# Designing a nanobody against glutaconyl-CoA decarboxylase subunit gamma

The target is glutaconyl-CoA decarboxylase subunit gamma from Marinilabiliaceae, or possibly one domain of it: MKLIHHTKNYTLSGDKKVNIQVRDNKLHKINNRRTTIDIEDIENDEFLIKINGKSHVGEVLDLKQNEVSVVINGNTYHFTVDTELASKRKEKLAKNSGKKIAKINAPLPGEIVAVLMSEGQEVHKGEPVLILEAMKMQNEIVSPVNGIIKSIQVKAEDTVMKDQMLFDVDPEK

The starting nanobody, numbered sequentially along its chain, is: QLQLVESGGGLVQAGGSMRLSCAASRNISELIVGWHRQAPGKQRELVAKIWKQITWYADSVKGRFTISRDNTKNTVYLQMNSLKVEDTAVYYCAASRPLSLNPYWGQGTQVTVSS

Co-folded model of the target and the binder:
């Protein structure tokens, strides 16, 4: 019987970018170097990390699609986890976005409750541009970048489909 | 016309707290209200804004400042905690309807944070 090893490469992005390789669901390399770090689950979202013979207890506070928050020794760390391919695509898009319009699409079908900004208005990263109600939940649709609102394709009370373009932003800096 | 009057500014020690008020001459419950600040020699910057229950904060103040509103008093507040010398500025209240590019501005209130 032939044994097949599953090797996956991820990029963790927080205060620093760290590349990791996981082999057979175990941490294998950090920044292309074999690791001496051992990690084991304890229970209730707690884990134990051994580094240089010293043990540290951590807890997963929040785990979303690709965003993670953990507490280790009273310090909270926030980072994103991407596959190596997705990370390279993001870097390529980021270089292009210095000169490319950012398009924001509806993440869910629903109704536009309010449009809070106008074309030509300066917008900050994370600033709500419009509110989408889906399944009786209001969703803030924010700008992913600093820039200028180039166009808004919807108005209050419009029904939108998933992936329908809502607005775009001309990133300027 | 809508008139906005800021109050509550003054001198405060670093690490201290202060609450600014923006009193409006008429109902502002449907308006977007923002707090801006302008430090000496710097451009005016948006620090917080509120529309109904939806808020946004600049990274420089997130976790330290809280914007809130009392529609019965036509007033919007900026609670400023853990103040730093870098927070020294003239603070302006601005209000606009959604989709409007022409906000109404108050005259500003000075906040000075001493070390």
């Amino acid at each position: 019987m032939k044994l097949i090893h599953h090797t996956k490469n991820y990029t963790l992005s927080g205060d620093k970018k760290v590349n990791i390789q996981v082999r057979d669901n175990k941490l294998h390399k950090i920044n292309n170097r074999r690791t001496t770090i051992d990690i084991e689950d304890i229970e209730n979202d707690e884990f134990l990390i051994k580094i240089n013979g010293k043990s540290h207890v951590g807890e997963v506070l929040d785990l979303k699609q690709n965003e993670v928050s953990v507490v280790i020794n009273g310090n909270t760390y926030h980072f994103t986890v991407d596959t190596e391919l997705a990370s390279k695509r993001k870097e390529k898009l980021a270089k292009n976005s210095g000169k490319k319009i950012a398009k924001i699409n509806a993440p869910l079908p629903g109704e536009i409750v309010a449009v809070l900004m106008s074309e030509g208005q300066e917008v900050h990263k994370g600033e709500p541009v419009l509110i989408l109600e889906a399944m009786k939940m209001q969703n803030e649709i924010v700008s992913p970048v600093n820039g200028i609102i180039k166009s808004i394709q919807v108005k209050a009370e419009d029904t939108v489909m998933k992936d329908q373009m809502l607005f775009d932003v001309d990133p300027e800096k | 016309q809508l008139q906005l009057v800021e109050s509550g500014g003054g001198l405060v020690q670093a690490g201290g707290s202060m609450r600014l008020s923006c009193a409006a001459s008429r109902n502002i419950s449907e308006l977007i209200v923002g707090w801006h600040r302008q430090a000496p020699g710097k451009q005016r910057e948006l620090v917080a804004k509120i529309w109904k229950q939806i808020t946004w904060y600049a990274d420089s103040v997130k976790g330290r400042f809280t914007i809130s509103r009392d529609n019965t008093k036509n007033t919007v507040y900026l609670q400023m905690n853990s103040l730093k010398v870098e927070d020294t500025a003239v603070y302006y209240c601005a209000a606009s309807r959604p989709l409007s590019l022409n906000p109404y501005w108050g005259q500003g209130t000075q906040v000075t944070v001493s070390s």

All structures and binding outcomes here are computational predictions, and none has been measured.

1. How does mutating the binder's isoleucine 54 to tyrosine, tryptophan 56 to tyrosine and leucine 101 to proline look for binding? In CDR2, Ile54 touches target Pro128, Ile131 and Glu140, and Trp56 touches target His124, Glu127 and Pro128. In CDR3, Leu101 meets target Ser118 and Gln121. The outlook is poor: predicted binding deteriorates. No reliable bound structure emerges to show which mutation is responsible.

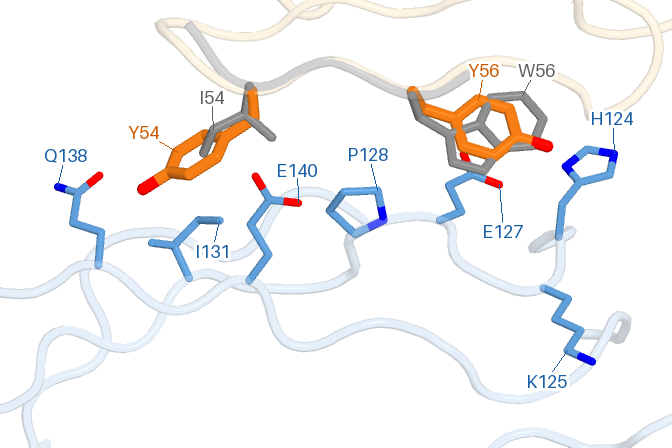
Isoleucine 54 and tryptophan 56 to tyrosine, overlaid on the earlier pose, with old side chains gray, new ones orange and target residues, including His124, Pro128 and Glu140, blue. Only one of the repeated predictions is pictured each time, with dashes for its possible hydrogen bonds; a bond that most other predictions lack is treated as absent in the text.

2. Is the interaction likely to be reinforced by lysine 49 to arginine, where the CDR2 lysine forms a salt bridge with target Glu127? No, it is likely undermined, and the binding pose becomes uncertain. Arginine keeps the positive charge, so size and shape probably matter too.

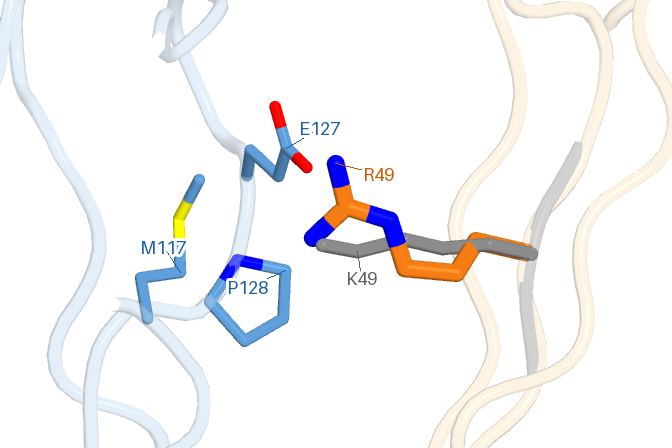
Lysine 49 to arginine, overlaid near target Met117, Glu127 and Pro128.

3. Does the binder gain or lose affinity with tryptophan 56 to serine, proline 98 to leucine and leucine 99 to valine? Trp56 lies against the target's His124–Pro128 loop. In CDR3, Pro98 grazes target Val115 and Leu116, while Leu99 contacts Val115 and makes a backbone hydrogen bond to target Ser118. The variant loses predicted affinity and cannot be placed reliably. Removing the aromatic ring is one possible cause.

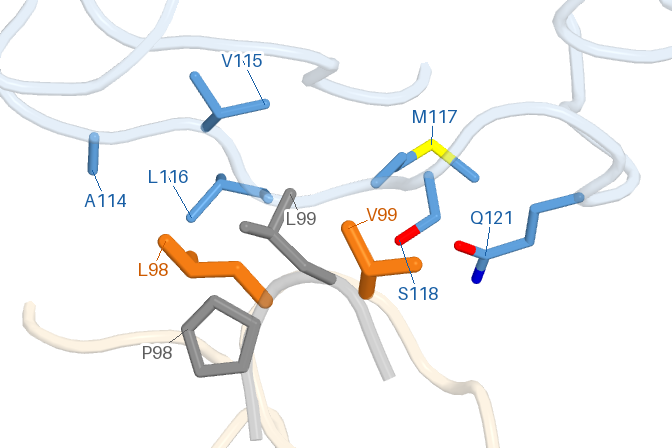
Proline 98 to leucine and leucine 99 to valine, overlaid near target Val115, Leu116 and Ser118.

4. How do tryptophan 51 to methionine, isoleucine 54 to leucine and leucine 99 to valine look together? Trp51, in CDR2, rests on target Ala114 and Leu116, while the other two reach the target's Ile131 patch and Val115, respectively. Modelled binding deteriorates, with no dependable pose. All three replacements are hydrophobic, which suggests that hydrophobicity alone is not enough.

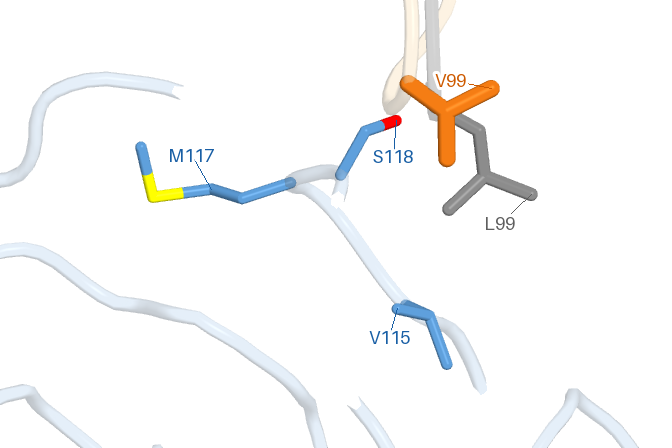
Leucine 99 to valine, overlaid near target Val115, Met117 and Ser118.

5. Are isoleucine 54 to alanine, leucine 99 to glycine and leucine 101 to proline likely to reinforce the interaction? The old residues' contacts include target Ile131, Val115 and Gln121, respectively. Yes, it is likely reinforced, and this variant replaces the start as the running best. Ala54 touches only target Glu140, and Pro101 just brushes target Ser118, but Gly99 hydrogen-bonds backbone to backbone with target Val115 and Leu116. Binder Trp51 now also reaches Ile131, and binder Pro98 settles against Leu116. Glycine may let the two backbones draw closer, though this variant cannot separate the three effects.

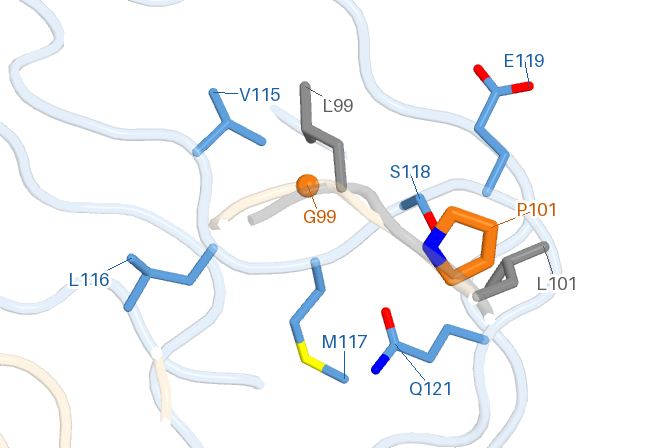
Leucine 99 to glycine and leucine 101 to proline, beside target Val115, Leu116 and Ser118.

6. Is affinity gained or lost with lysine 49 to alanine, tryptophan 56 to histidine and glycine 99 to asparagine? Lys49 supplies the salt bridge and Gly99 the backbone pairing. Trp56 now contacts target His124, Gly126 and Glu127 and hydrogen-bonds to the backbone of target Lys125. Predicted affinity falls sharply, and no clear pose remains. With three contact points altered at once, any could be responsible.

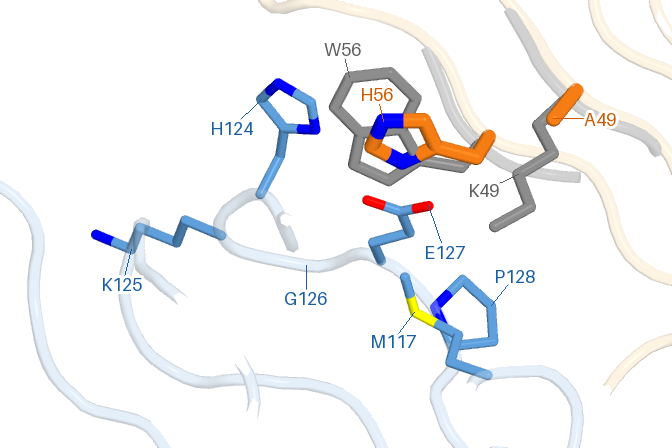
Lysine 49 to alanine and tryptophan 56 to histidine, overlaid near target His124 through Pro128.

7. How does tryptophan 56 to threonine look, given that the tryptophan covers the target loop around His124? Very poor: computed binding deteriorates greatly. The model offers no trustworthy pose, but threonine is probably too small to cover the loop as a ring does.

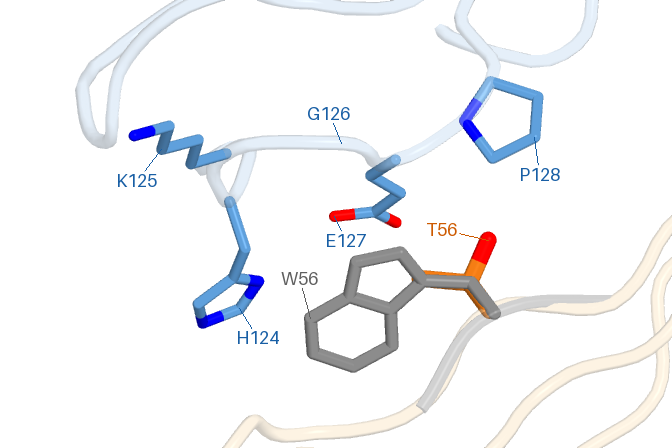
Tryptophan 56 to threonine, overlaid near target His124 through Pro128.

8. Is tryptophan 51 to methionine, on its own, likely to strengthen the interaction? Trp51 spans target Ala114, Leu116 and Ile131. No, the interaction is likely much weakened, and the binder's placement is uncertain. A slim, flexible side chain seems a poor substitute for a broad, rigid ring on this hydrophobic patch.

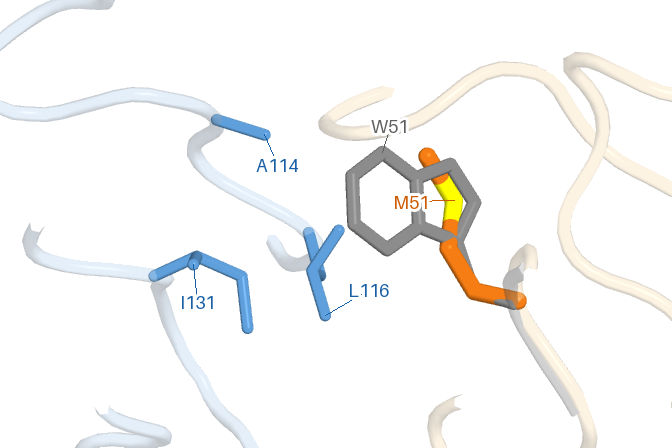
Tryptophan 51 to methionine, overlaid near target Ala114, Leu116 and Ile131.

9. Does a variant with isoleucine 32 to valine and tryptophan 56 to phenylalanine gain or lose affinity? Ile32, in CDR1, touches target Leu116, and Trp56 holds the His124 loop through packing and a hydrogen bond. It gains predicted affinity, and both mutations are carried forward. Val32 hardly reaches Leu116. Phe56 gives up the hydrogen bond but contacts target His124, Gly126, Glu127 and now Pro128. The smaller ring may fit the loop better, although Val32 could also contribute.

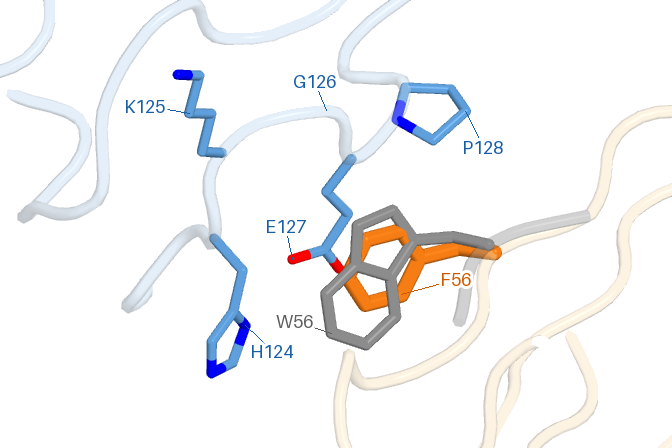
Tryptophan 56 to phenylalanine, beside target His124 through Pro128.

10. How does glycine 99 to leucine look, where the glycine pairs with the backbone of target Val115 and Leu116? Very poor: predicted binding drops steeply, leaving no convincing pose. A side chain here probably obstructs the pairing, which suggests that glycine contributes to the gain in variant 5.

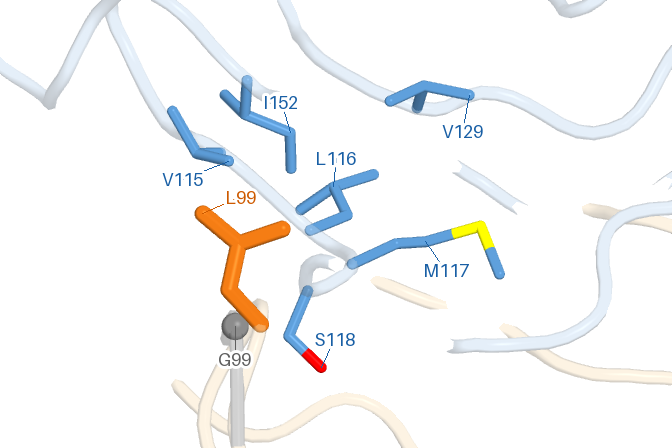
Glycine 99 to leucine, overlaid near target Val115 through Ser118.

11. Is the interaction likely to be reinforced by alanine 54 to valine, threonine 55 to isoleucine and glycine 99 to tryptophan? Ala54 contacts target Glu140, Thr55 skims target Pro128 and Glu140, and Gly99 makes the backbone pairing. No, it is likely undermined severely, with no reliable pose. Bulk at position 99 is the leading suspect, so the other two mutations cannot be judged from this variant.

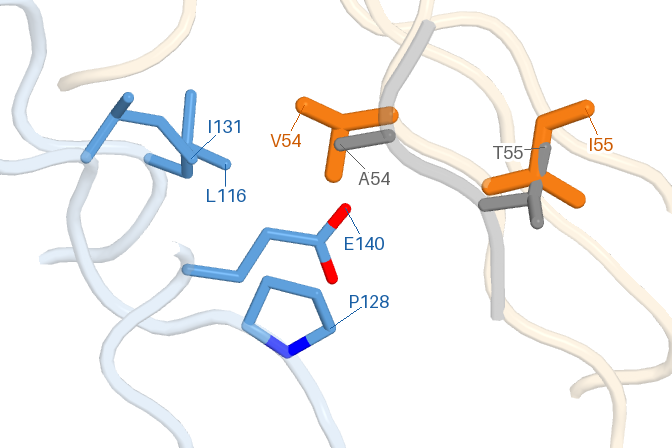
Alanine 54 to valine and threonine 55 to isoleucine, beside target Pro128, Ile131 and Glu140.

12. Does proline 98 to leucine raise or lower affinity, given that the proline sits against target Leu116? Expected affinity is far lower, and the bound arrangement is unclear. Besides making its own contact, proline may hold CDR3 in the shape that neighbouring Gly99 needs.

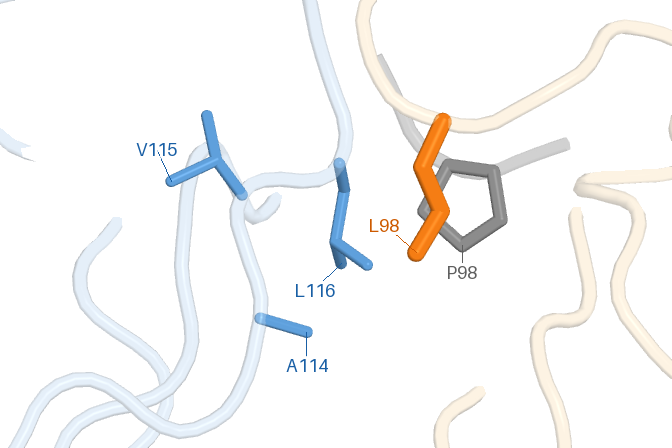
Proline 98 to leucine, beside target Ala114, Val115 and Leu116.

13. How does alanine 54 to isoleucine look, when the alanine reaches only target Glu140? Promising: predicted binding improves, and this becomes the running best. Ile54 adds contacts with target Pro128 and Ile131, probably burying hydrophobic surface that alanine leaves open. Variant 5 may therefore improve despite its alanine.

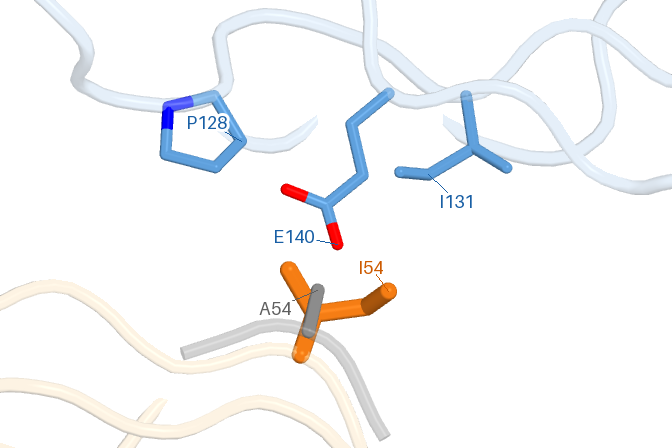
Alanine 54 to isoleucine, beside target Pro128, Ile131 and Glu140.

14. Is glycine 99 to tryptophan alone likely to reinforce the interaction, where the glycine bonds to target Val115 and Leu116? No, it is likely weakened greatly, and no firm pose emerges. The large ring presumably keeps the backbones apart, which could be enough to explain variant 11.

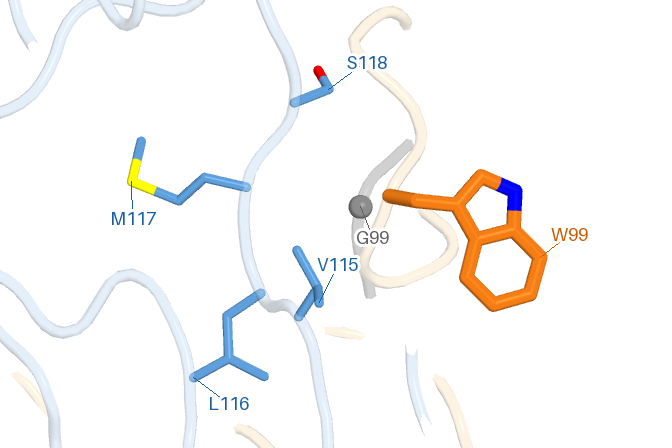
Glycine 99 to tryptophan, beside target Val115 through Ser118.

15. Does the binder gain or lose affinity with lysine 49 to histidine, isoleucine 54 to histidine and phenylalanine 56 to arginine? These residues meet the target's Glu127, Ile131 patch and His124 loop, respectively. It loses a great deal of predicted affinity and cannot be positioned with confidence. Mostly neutral histidine probably forfeits the salt bridge, and polar replacements may spoil the packing at 54 and 56, but the effects are not separable.

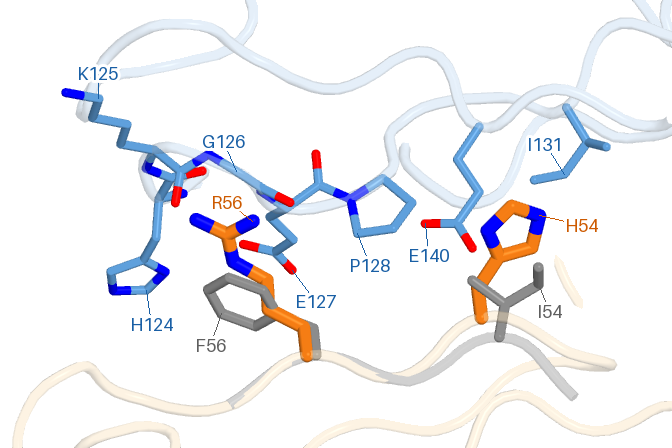
Isoleucine 54 to histidine and phenylalanine 56 to arginine, overlaid near target His124, Pro128 and Ile131.

16. How does isoleucine 54 to valine look, with the isoleucine touching target Pro128, Ile131 and Glu140? Promising: modelled binding improves, and valine is kept. It touches the same residues, so the contacts do not explain the gain. Perhaps the shorter branched side chain fits with less strain.

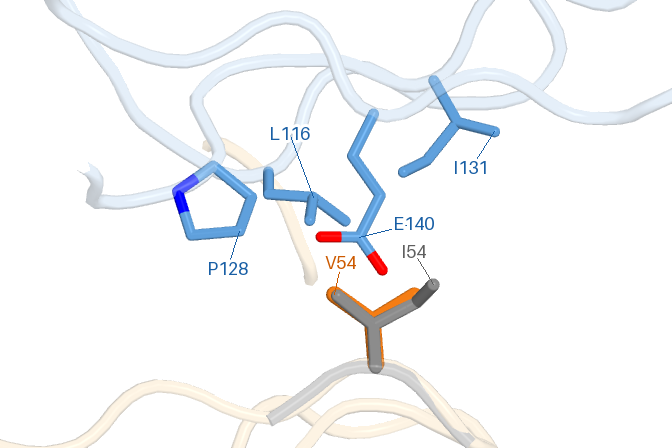
Isoleucine 54 to valine, beside target Pro128, Ile131 and Glu140.

17. Is the interaction likely to be reinforced by threonine 55 to isoleucine, where the threonine only grazes target Pro128? No, it is likely left about as it is, and the running best keeps threonine. Ile55 makes no lasting contact with the target, which probably explains its small effect.

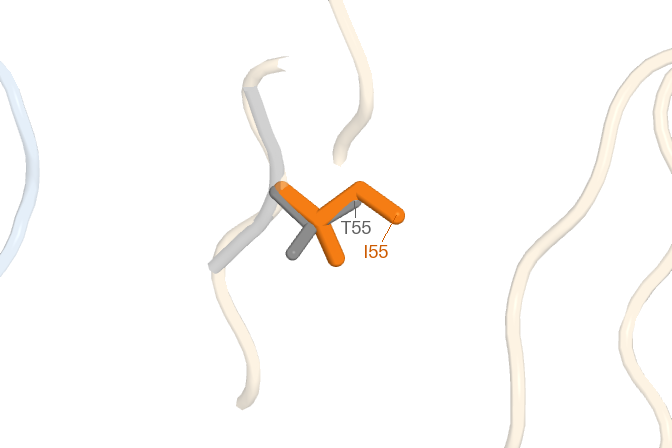
Threonine 55 to isoleucine, with no target residue near enough to draw.

18. Does glycine 99 to valine, at the backbone pairing with target Val115 and Leu116, gain or lose affinity? It loses heavily in predicted affinity. Val99 rests against Val115, but the backbone hydrogen bonds are gone. Side-chain packing apparently cannot make up for them.

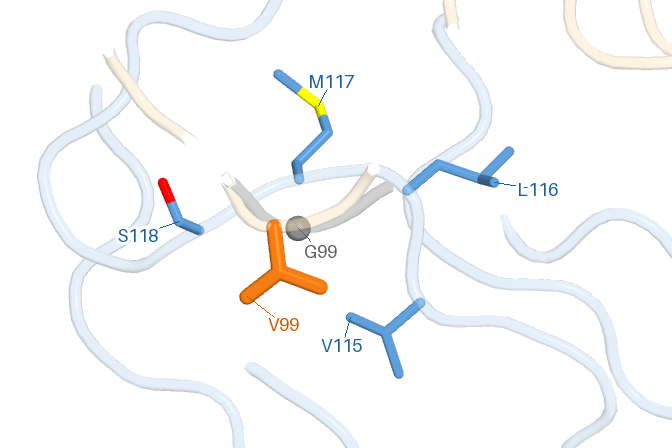
Glycine 99 to valine, beside target Val115 through Ser118.

The best design overall is variant 16: QLQLVESGGGLVQAGGSMRLSCAASRNISELVVGWHRQAPGKQRELVAKIWKQVTFYADSVKGRFTISRDNTKNTVYLQMNSLKVEDTAVYYCAASRPGSPNPYWGQGTQVTVSS

It differs from the start by isoleucine 32 to valine, isoleucine 54 to valine, tryptophan 56 to phenylalanine, leucine 99 to glycine and leucine 101 to proline. Its predicted binding is far better, and its interface is modelled with confidence.

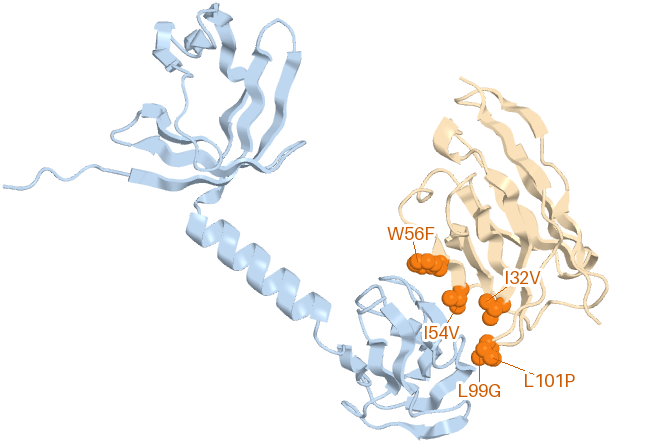
The final complex, with the target pale blue, the binder pale orange and side chains that differ from the start as orange spheres.

Against this target, the predictions favor a CDR3 with glycine at 99, bonded to the backbone of target Val115 and Leu116, and proline at 98 against Leu116. In CDR2 they favor lysine at 49 for target Glu127, and tryptophan at 51 over target Ala114, Leu116 and Ile131. Position 54 suits a compact, branched hydrophobic residue, with valine ahead of isoleucine and isoleucine ahead of alanine. Position 56 suits an aromatic ring on the target's His124–Pro128 loop, where framework Leu46 also touches His124. Phenylalanine appears best there, though its gain comes together with Val32, and the separate value of Pro101 is likewise unknown.

Position 55 tolerates isoleucine without benefit. The predictions argue against leucine, valine or tryptophan at 99, leucine at 98, arginine at 49, methionine at 51 and a small polar residue at 56.